How does an antibody grip a surface where charged and polar side chains are mixed in with small greasy patches? Each polar group it covers gives up water and needs a partner in return, while each hydrocarbon patch needs a matching shape. That is the problem at this site on our target, a cupin from the Patescibacteria group.

Here is the target sequence: MVVMPNTIIKPWGFEIKLTDDSLPYSGKIAFTKAGHRWSLQSHDQKTETITLLSGQAKFTLGQDTNEMKPNIGYTVLPNTIHRFEAISDCVTVEIATPEIGTTTRLQDDFNRPSETETIRNSPNRGWNNLNE

And here is our starting antibody Fv: VH: DVQLQESGPSLVKPSQTLSLTCSVTGDSIKWRFGSWIRKFPGNRLEYMGFVSHSNETYYNPSLKSRISITRDTSKNQYYLDLNSVTTEDTATYYCANGGMKYWGQGTLVTVSA VL: DIVLTQSPATLSVTPGNSVSLSCRASQSISNALHWYQQKSHESPRLLIKYASKLESGIPSRFSGSGSGTDFTLSINSVETEDFGMYFCQQSKGFLTTFGGGTKLEIK

This is the structural model for those sequences.
Amino acid sequence: MVVMPNTIIKPWGFEIKLTDDSLPYSGKIAFTKAGHRWSLQSHDQKTETITLLSGQAKFTLGQDTNEMKPNIGYTVLPNTIHRFEAISDCVTVEIATPEIGTTTRLQDDFNRPSETETIRNSPNRGWNNLNE
Amino acid sequence: DVQLQESGPSLVKPSQTLSLTCSVTGDSIKWRFGSWIRKFPGNRLEYMGFVSHSNETYYNPSLKSRISITRDTSKNQYYLDLNSVTTEDTATYYCANGGMKYWGQGTLVTVSA
Amino acid sequence: DIVLTQSPATLSVTPGNSVSLSCRASQSISNALHWYQQKSHESPRLLIKYASKLESGIPSRFSGSGSGTDFTLSINSVETEDFGMYFCQQSKGFLTTFGGGTKLEIK
């Protein structure tokens, strides 16, 4: 059976979730608007690999930031500081372990709270829909 | 080759502010976090905090509002200010960047009346 | 706070022998454990990241293992330049802490 995509609106753009929550893995496509960036964050349990499909971006992995090379897998292990920053409009793919645990945000341009299980399962995922 | 060098006073009186500079050569700090770490007498290391490539900071809660870490990319420098020092702040102070791969030589700061 | 306990505090070894140094975390830190060497009058040098990843330029006689709470740094065939202090450091989340250190000295 084909899994219908689920679009998740974010203040920096949107995600298309490719996998349902019953699978032992997660896949997403993210669309990030130029000049926007994700939180400076870490995950306590999640492992993810992010690749840039199109656009120009910077990626913080650990305590270093570099221009992101397209079509290269950037693997974020649990407890690793990371941030995606779009220079132009960007498309990324994310492959990950299931969405579990806590995402701690050191800084977020949109003042979203850290993401716990409660927040992840709430309407708007702890942020208001920005009229964009 | 990346080099870091701490500079500042070697003696500070109690209740004053300790101010240190970290000068970096061989690479730009624009894309790097900068960290400060200190080593107490008796070889105990304490991570003090960092400033990110976009000026976000994180500080060890034990230092709370006494600490400030800043940077100046045009001078390629990191800075540490530690307010209201006591003799317990006597330590060798290190700066580091690149995920703490590159460390300065360290500077001994003694807090004494 | 995550406490890292290193043992032994001092380890005496004859050059040519192999040693293992222990670091134990008070709670699980996954693989977020790093090892540093500090010789007298020098700054710390990063040896191992993420429990087992050897840093560029570090001799292959150094290796790391472990996950969760129990971690080991191994030095195969200790050389005279290896004597000094060894620290573990954890990087879970944004707050990092260091272990108390193990002094490796000549027997």

Residues are numbered sequentially along each chain, not by an antibody scheme. Every structure and every verdict on binding here is computed; none is measured. We compare each design with the best one so far, which we call the reference.

## Design 1: heavy-chain G98A

We begin in CDR-H3, where heavy-chain G98 just grazes target D64. With the replacement G98A, the antibody is predicted to bind less readily. No reliable bound structure emerges, so the contacts cannot tell us why a methyl group matters. We keep the starting reference.

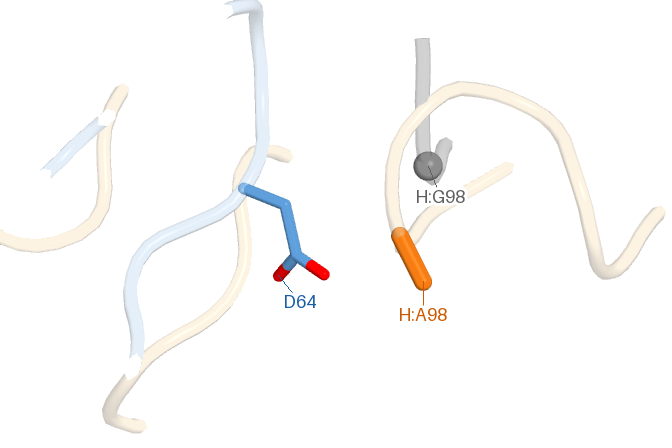
Heavy-chain G98A near target D64, with the old side chain gray, the new one orange and target residues blue, as in all the close-ups. These views use one predicted model apiece and draw its polar contacts as dashes; a bond that most other predictions lack is treated as absent in the text.

## Design 2: heavy-chain F33L, light-chain G93V

Heavy-chain F33, in CDR-H1, rests against target T60, Q63 and I81, and shares a backbone hydrogen bond with Q63. Light-chain G93, in CDR-L3, brushes target S42 and N79. With F33L and G93V, the design likely ranks below the reference, and its placement is uncertain. Leucine may cover less surface than the ring, or valine may strain the loop; we cannot separate the two.

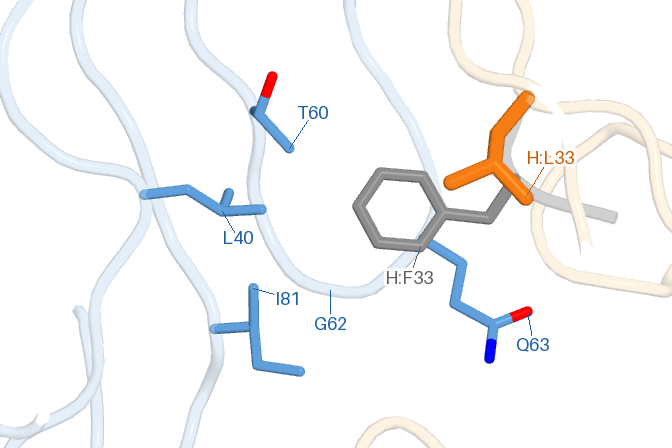
Heavy-chain F33L with target L40, T60, G62, Q63 and I81.

## Design 3: light-chain N31R and F94I

Light-chain N31, in CDR-L1, lies at the fringe of target L77 and P78, while light-chain F94, in CDR-L3, nestles among target Q41, I81, T104 and L106. Predicted affinity declines with N31R and F94I, and the complex is too uncertain to read. A branched isoleucine may fit poorly where a flat ring sat, though the arginine could also be responsible.

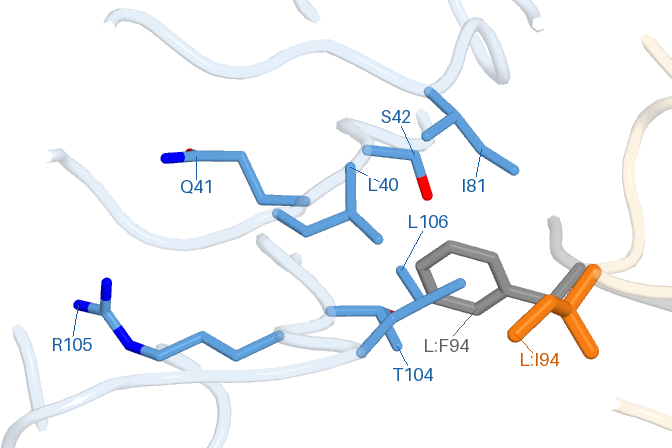
Light-chain F94I with target L40, Q41, S42, I81 and T104 to L106.

## Design 4: heavy-chain R32F

Heavy-chain R32, in CDR-H1, lies against target D64 and forms a salt bridge with it. The computed outcome of R32F is a loss in engagement. We get no dependable model of the contacts, but phenylalanine cannot pair with a carboxylate, so the missing charge is a plausible cause.

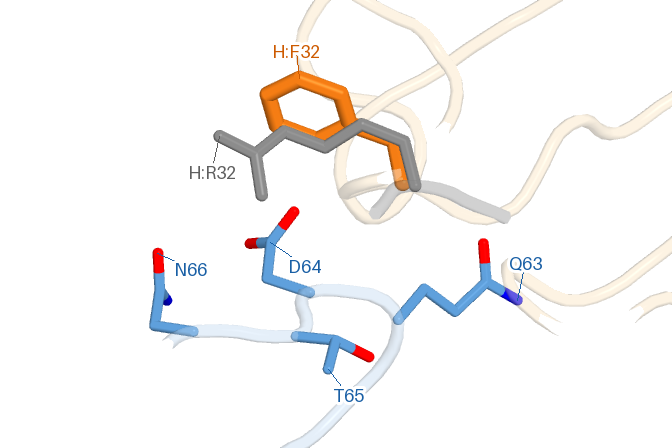
Heavy-chain R32F beside target Q63, D64, T65 and N66.

## Design 5: heavy-chain E56L

In CDR-H2, heavy-chain E56 makes salt bridges to target R37 and R83 and leans on L40 and Q107. Against the reference, E56L is predicted to leave a poorer binder, with no settled position on the target. Leucine might suit target L40, but it presumably leaves the arginines without their partner.

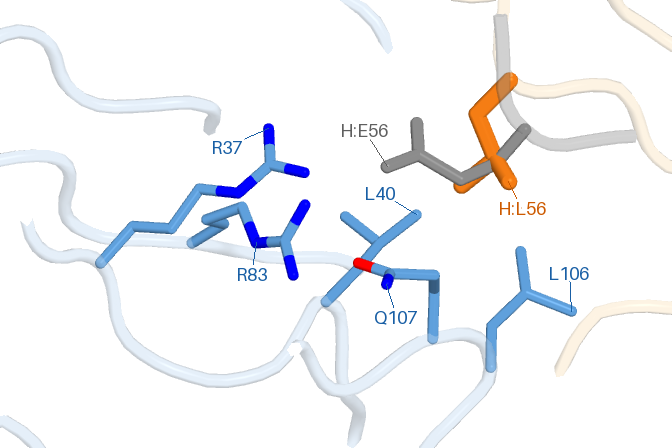
Heavy-chain E56L among target R37, L40, R83, L106 and Q107.

## Design 6: heavy-chain G98D, light-chain G93D

Now both glycines become aspartate: heavy-chain G98, at the edge of target D64, and light-chain G93, near target S42 and N79. Carrying G98D and G93D, the antibody is expected to bind less readily, and the model cannot place it with confidence. Repulsion between heavy-chain D98 and target D64 is one possibility, and lost flexibility in CDR-L3 is another. Our reference is still the starting antibody.

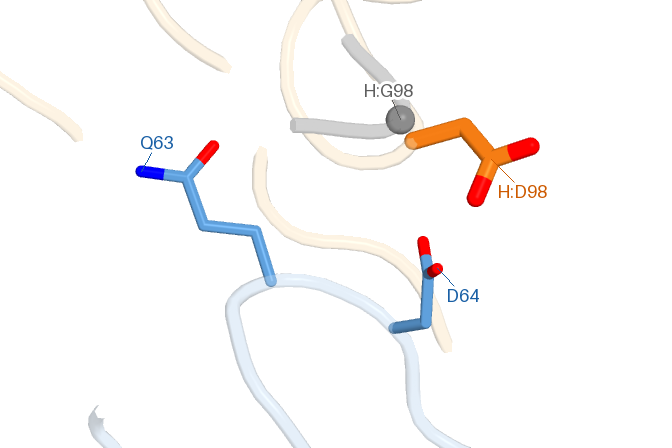
Heavy-chain G98D beside target Q63 and D64.

## Design 7: heavy-chain S35N

Heavy-chain S35, in CDR-H1, only just reaches target Q63. With S35N, the design is predicted to rank far above the reference. The asparagine now hydrogen-bonds to target Q63. Its amide extends farther than a serine hydroxyl and can both donate and accept, which probably lets it satisfy a glutamine already held by heavy-chain F33. We carry S35N forward in the new reference.

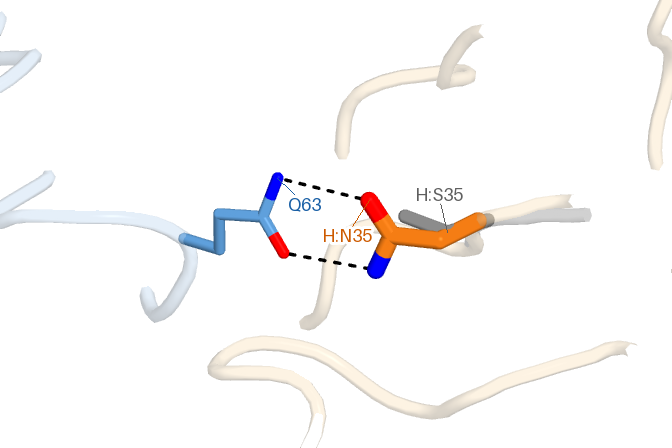
Heavy-chain S35N and target Q63.

## Design 8: heavy-chain F50Y and Y58F

Here one CDR-H2 ring gains a hydroxyl and another loses one. Heavy-chain F50 packs against target I81 and L106, and heavy-chain Y58 also meets L106. Modelled affinity falls with F50Y and Y58F.

Heavy-chain Y50 only skims target L40, Q63, L106 and Q107, and F58 has no lasting contact. Neighbors shift too: heavy-chain F33 picks up target L40, but heavy-chain E56 loses it and approaches the like-charged target D109. Looser hydrophobic packing may explain the decline, though we cannot assign it to either replacement.

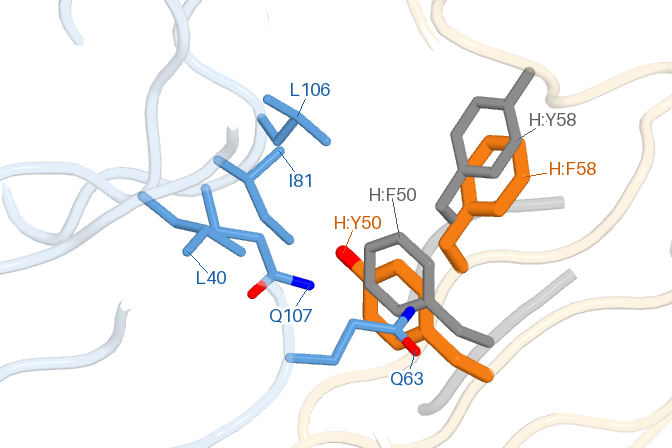
Heavy-chain F50Y and Y58F with target L40, Q63, I81, L106 and Q107.

## Design 9: light-chain F94Y

In the current reference, light-chain F94 is surrounded by target L40, Q41, S42, I81, T104 and L106. For engagement of the target, F94Y comes out as a predicted loss.

The tyrosine keeps its packing on target I81 and L106 and hydrogen-bonds to the backbone of T104 and L106, but gives up the packing on L40, Q41, S42 and T104. Light-chain Y50 also gains a hydrogen bond to target T80. The new bonds apparently do not repay the snug fit of the plain ring.

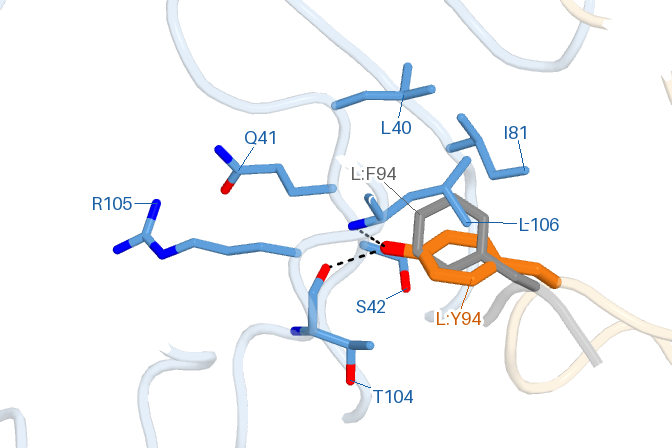
Light-chain F94Y with target L40, Q41, S42, I81 and T104 to L106.

## Design 10: light-chain S30N and F94I

Light-chain S30, in CDR-L1, makes glancing contact with target P78 and N79, and light-chain F94 occupies the pocket we just saw. Against the reference, S30N with F94I is predicted to give a much poorer binder. No trustworthy complex emerges. Losing the ring may be costly, but we cannot rule out the asparagine.

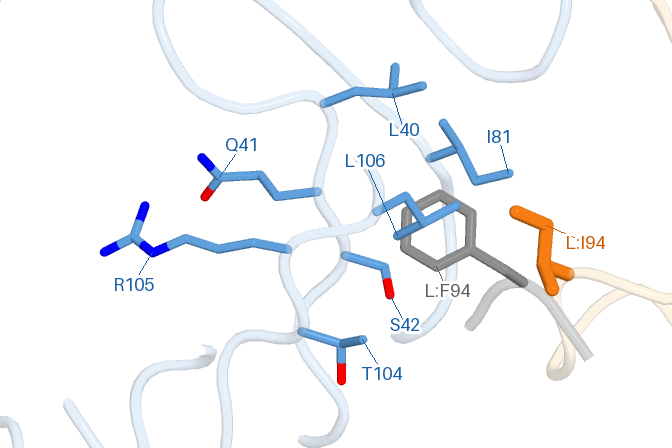
Light-chain F94I, one of this pair, with target L40, Q41, S42, I81 and T104 to L106.

## Design 11: heavy-chain T57I, light-chain F94I

Heavy-chain T57, in CDR-H2, scarcely meets target L106, against which light-chain F94 packs. With T57I and F94I, the antibody is expected to bind far less readily, again without a convincing bound structure. F94I has now fared poorly with three different partners. That casts suspicion on it, although it is never tested alone. The reference still carries only S35N.

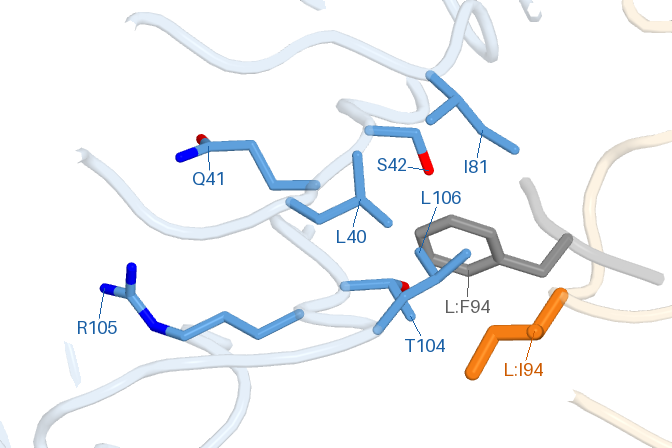
Light-chain F94I again, among target L40, Q41, S42, I81 and T104 to L106.

## Design 12: light-chain Y50R

Light-chain Y50, in CDR-L2, has only a faint contact with target T80. With Y50R, the design likely ranks above the reference.

The arginine lies along target L77 and hydrogen-bonds to the backbone of P78, while heavy-chain H53 loses its packing on target T60. Arginine seems to suit this loop because its hydrocarbon stem can cover a leucine while its tip donates to a carbonyl. Y50R joins the reference.

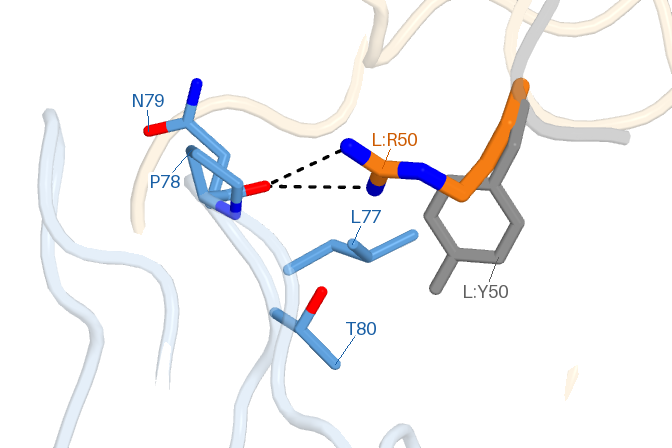
Light-chain Y50R beside target L77, P78, N79 and T80.

## Design 13: heavy-chain Y58R

Next we put arginine at heavy-chain Y58, whose ring rests on target L106. Predicted affinity drops steeply with Y58R.

The arginine still packs on target L106. Elsewhere, heavy-chain H53 gains contact with target T60 as heavy-chain F33 loses it, and light-chain A32 slips off target N79. These shifts do not clearly explain so large a drop. A positive charge may be unwelcome beside this leucine.

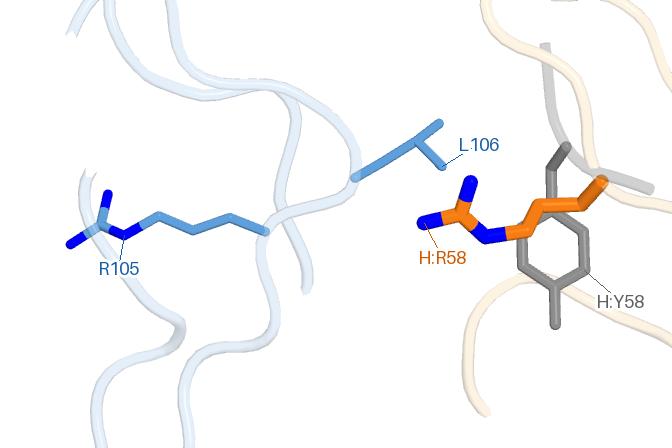
Heavy-chain Y58R near target R105 and L106.

## Design 14: heavy-chain Y58A, light-chain I29V

Both side chains get smaller here. Heavy-chain Y58 contacts target L106, and light-chain I29, in CDR-L1, hydrogen-bonds through its backbone to target N79. The computed outcome of Y58A with I29V is an improvement in engagement.

Both contacts survive, and heavy-chain H53 regains its packing on target T60, while light-chain A32 loses its packing on target N79. Less bulk may let the loops settle more comfortably, but neither replacement can claim the credit alone. Both enter the reference.

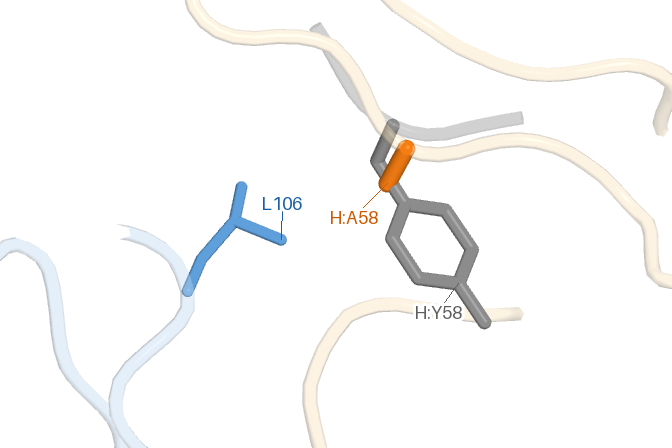
Heavy-chain Y58A and target L106.

## Design 15: heavy-chain A58L

Heavy-chain A58 sits against target L106, and we now enlarge it on its own. Against the reference, A58L is predicted to make a poorer binder. The leucine also packs on target L106, so the contacts offer no explanation. Together with the other variants here, this suggests that a methyl group is enough and that extra bulk brings no benefit. We keep alanine.

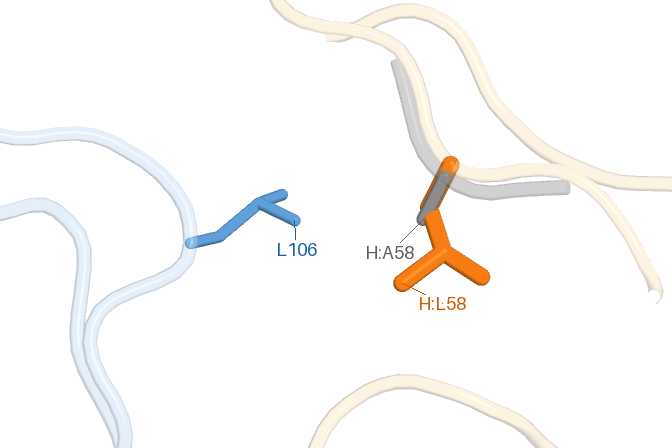
Heavy-chain A58L and target L106.

## Design 16: heavy-chain H53T and G98R

Heavy-chain H53, in CDR-H2, packs against target T60 and T65 and hydrogen-bonds to T65 and E85. Heavy-chain G98 hovers at the edge of target Q63 and D64. With H53T and G98R, the antibody is predicted to bind more readily.

The threonine keeps the packing and hydrogen bond with target T65 but lets go of T60 and E85. The arginine lies against target D64 and forms a salt bridge. Heavy-chain S54 gains a hydrogen bond to target R37, while heavy-chain R32 loses one to the backbone of target T65. Charge pairing could explain why arginine is accommodated where the alanine and aspartate designs fell back, though its effect is not isolated from H53T. We keep both.

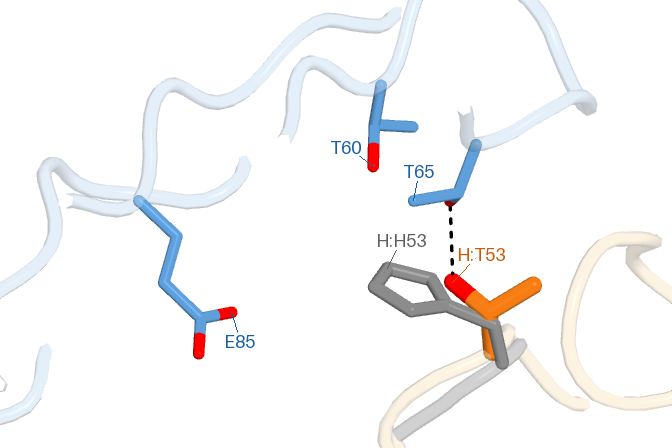
Heavy-chain H53T with target T60, T65 and E85.

## What this target asks for

Design 16 is the best overall, predicted to bind far better than the start, with a confidently modelled interface. It carries heavy-chain S35N, H53T, Y58A and G98R, and light-chain I29V and Y50R.

Here is its sequence: VH: DVQLQESGPSLVKPSQTLSLTCSVTGDSIKWRFGNWIRKFPGNRLEYMGFVSTSNETAYNPSLKSRISITRDTSKNQYYLDLNSVTTEDTATYYCANRGMKYWGQGTLVTVSA VL: DIVLTQSPATLSVTPGNSVSLSCRASQSVSNALHWYQQKSHESPRLLIKRASKLESGIPSRFSGSGSGTDFTLSINSVETEDFGMYFCQQSKGFLTTFGGGTKLEIK

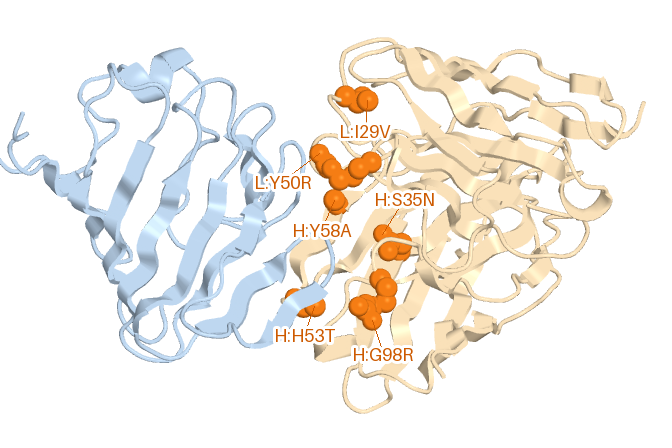
The final complex, with the target pale blue, the binder pale orange and side chains that differ from the start as orange spheres.

The predictions favor matching this surface patch by patch. Around target Q63 to T65, keep the backbone hydrogen bonds of heavy-chain W31 and F33 and offer Q63 an amide at heavy-chain 35, the replacement with the clearest large gain. Meet target D64 with arginine at heavy-chain 32 and, more tentatively, 98. Answer target R37 and R83 with an acid at heavy-chain 56.

Over target I81 and L106, the models favor phenylalanine at light-chain 94 and, on evidence from paired replacements, at heavy-chain 33 and 50, with a small side chain at heavy-chain 58. Along target L77 and P78, they favor arginine at light-chain 50.

What they disfavor is trading salt bridges for hydrophobic side chains, putting arginine or leucine at heavy-chain 58, and probably placing an acid beside target D64 or isoleucine at light-chain 94. At that last position, even new hydrogen bonds are not predicted to make up for lost packing.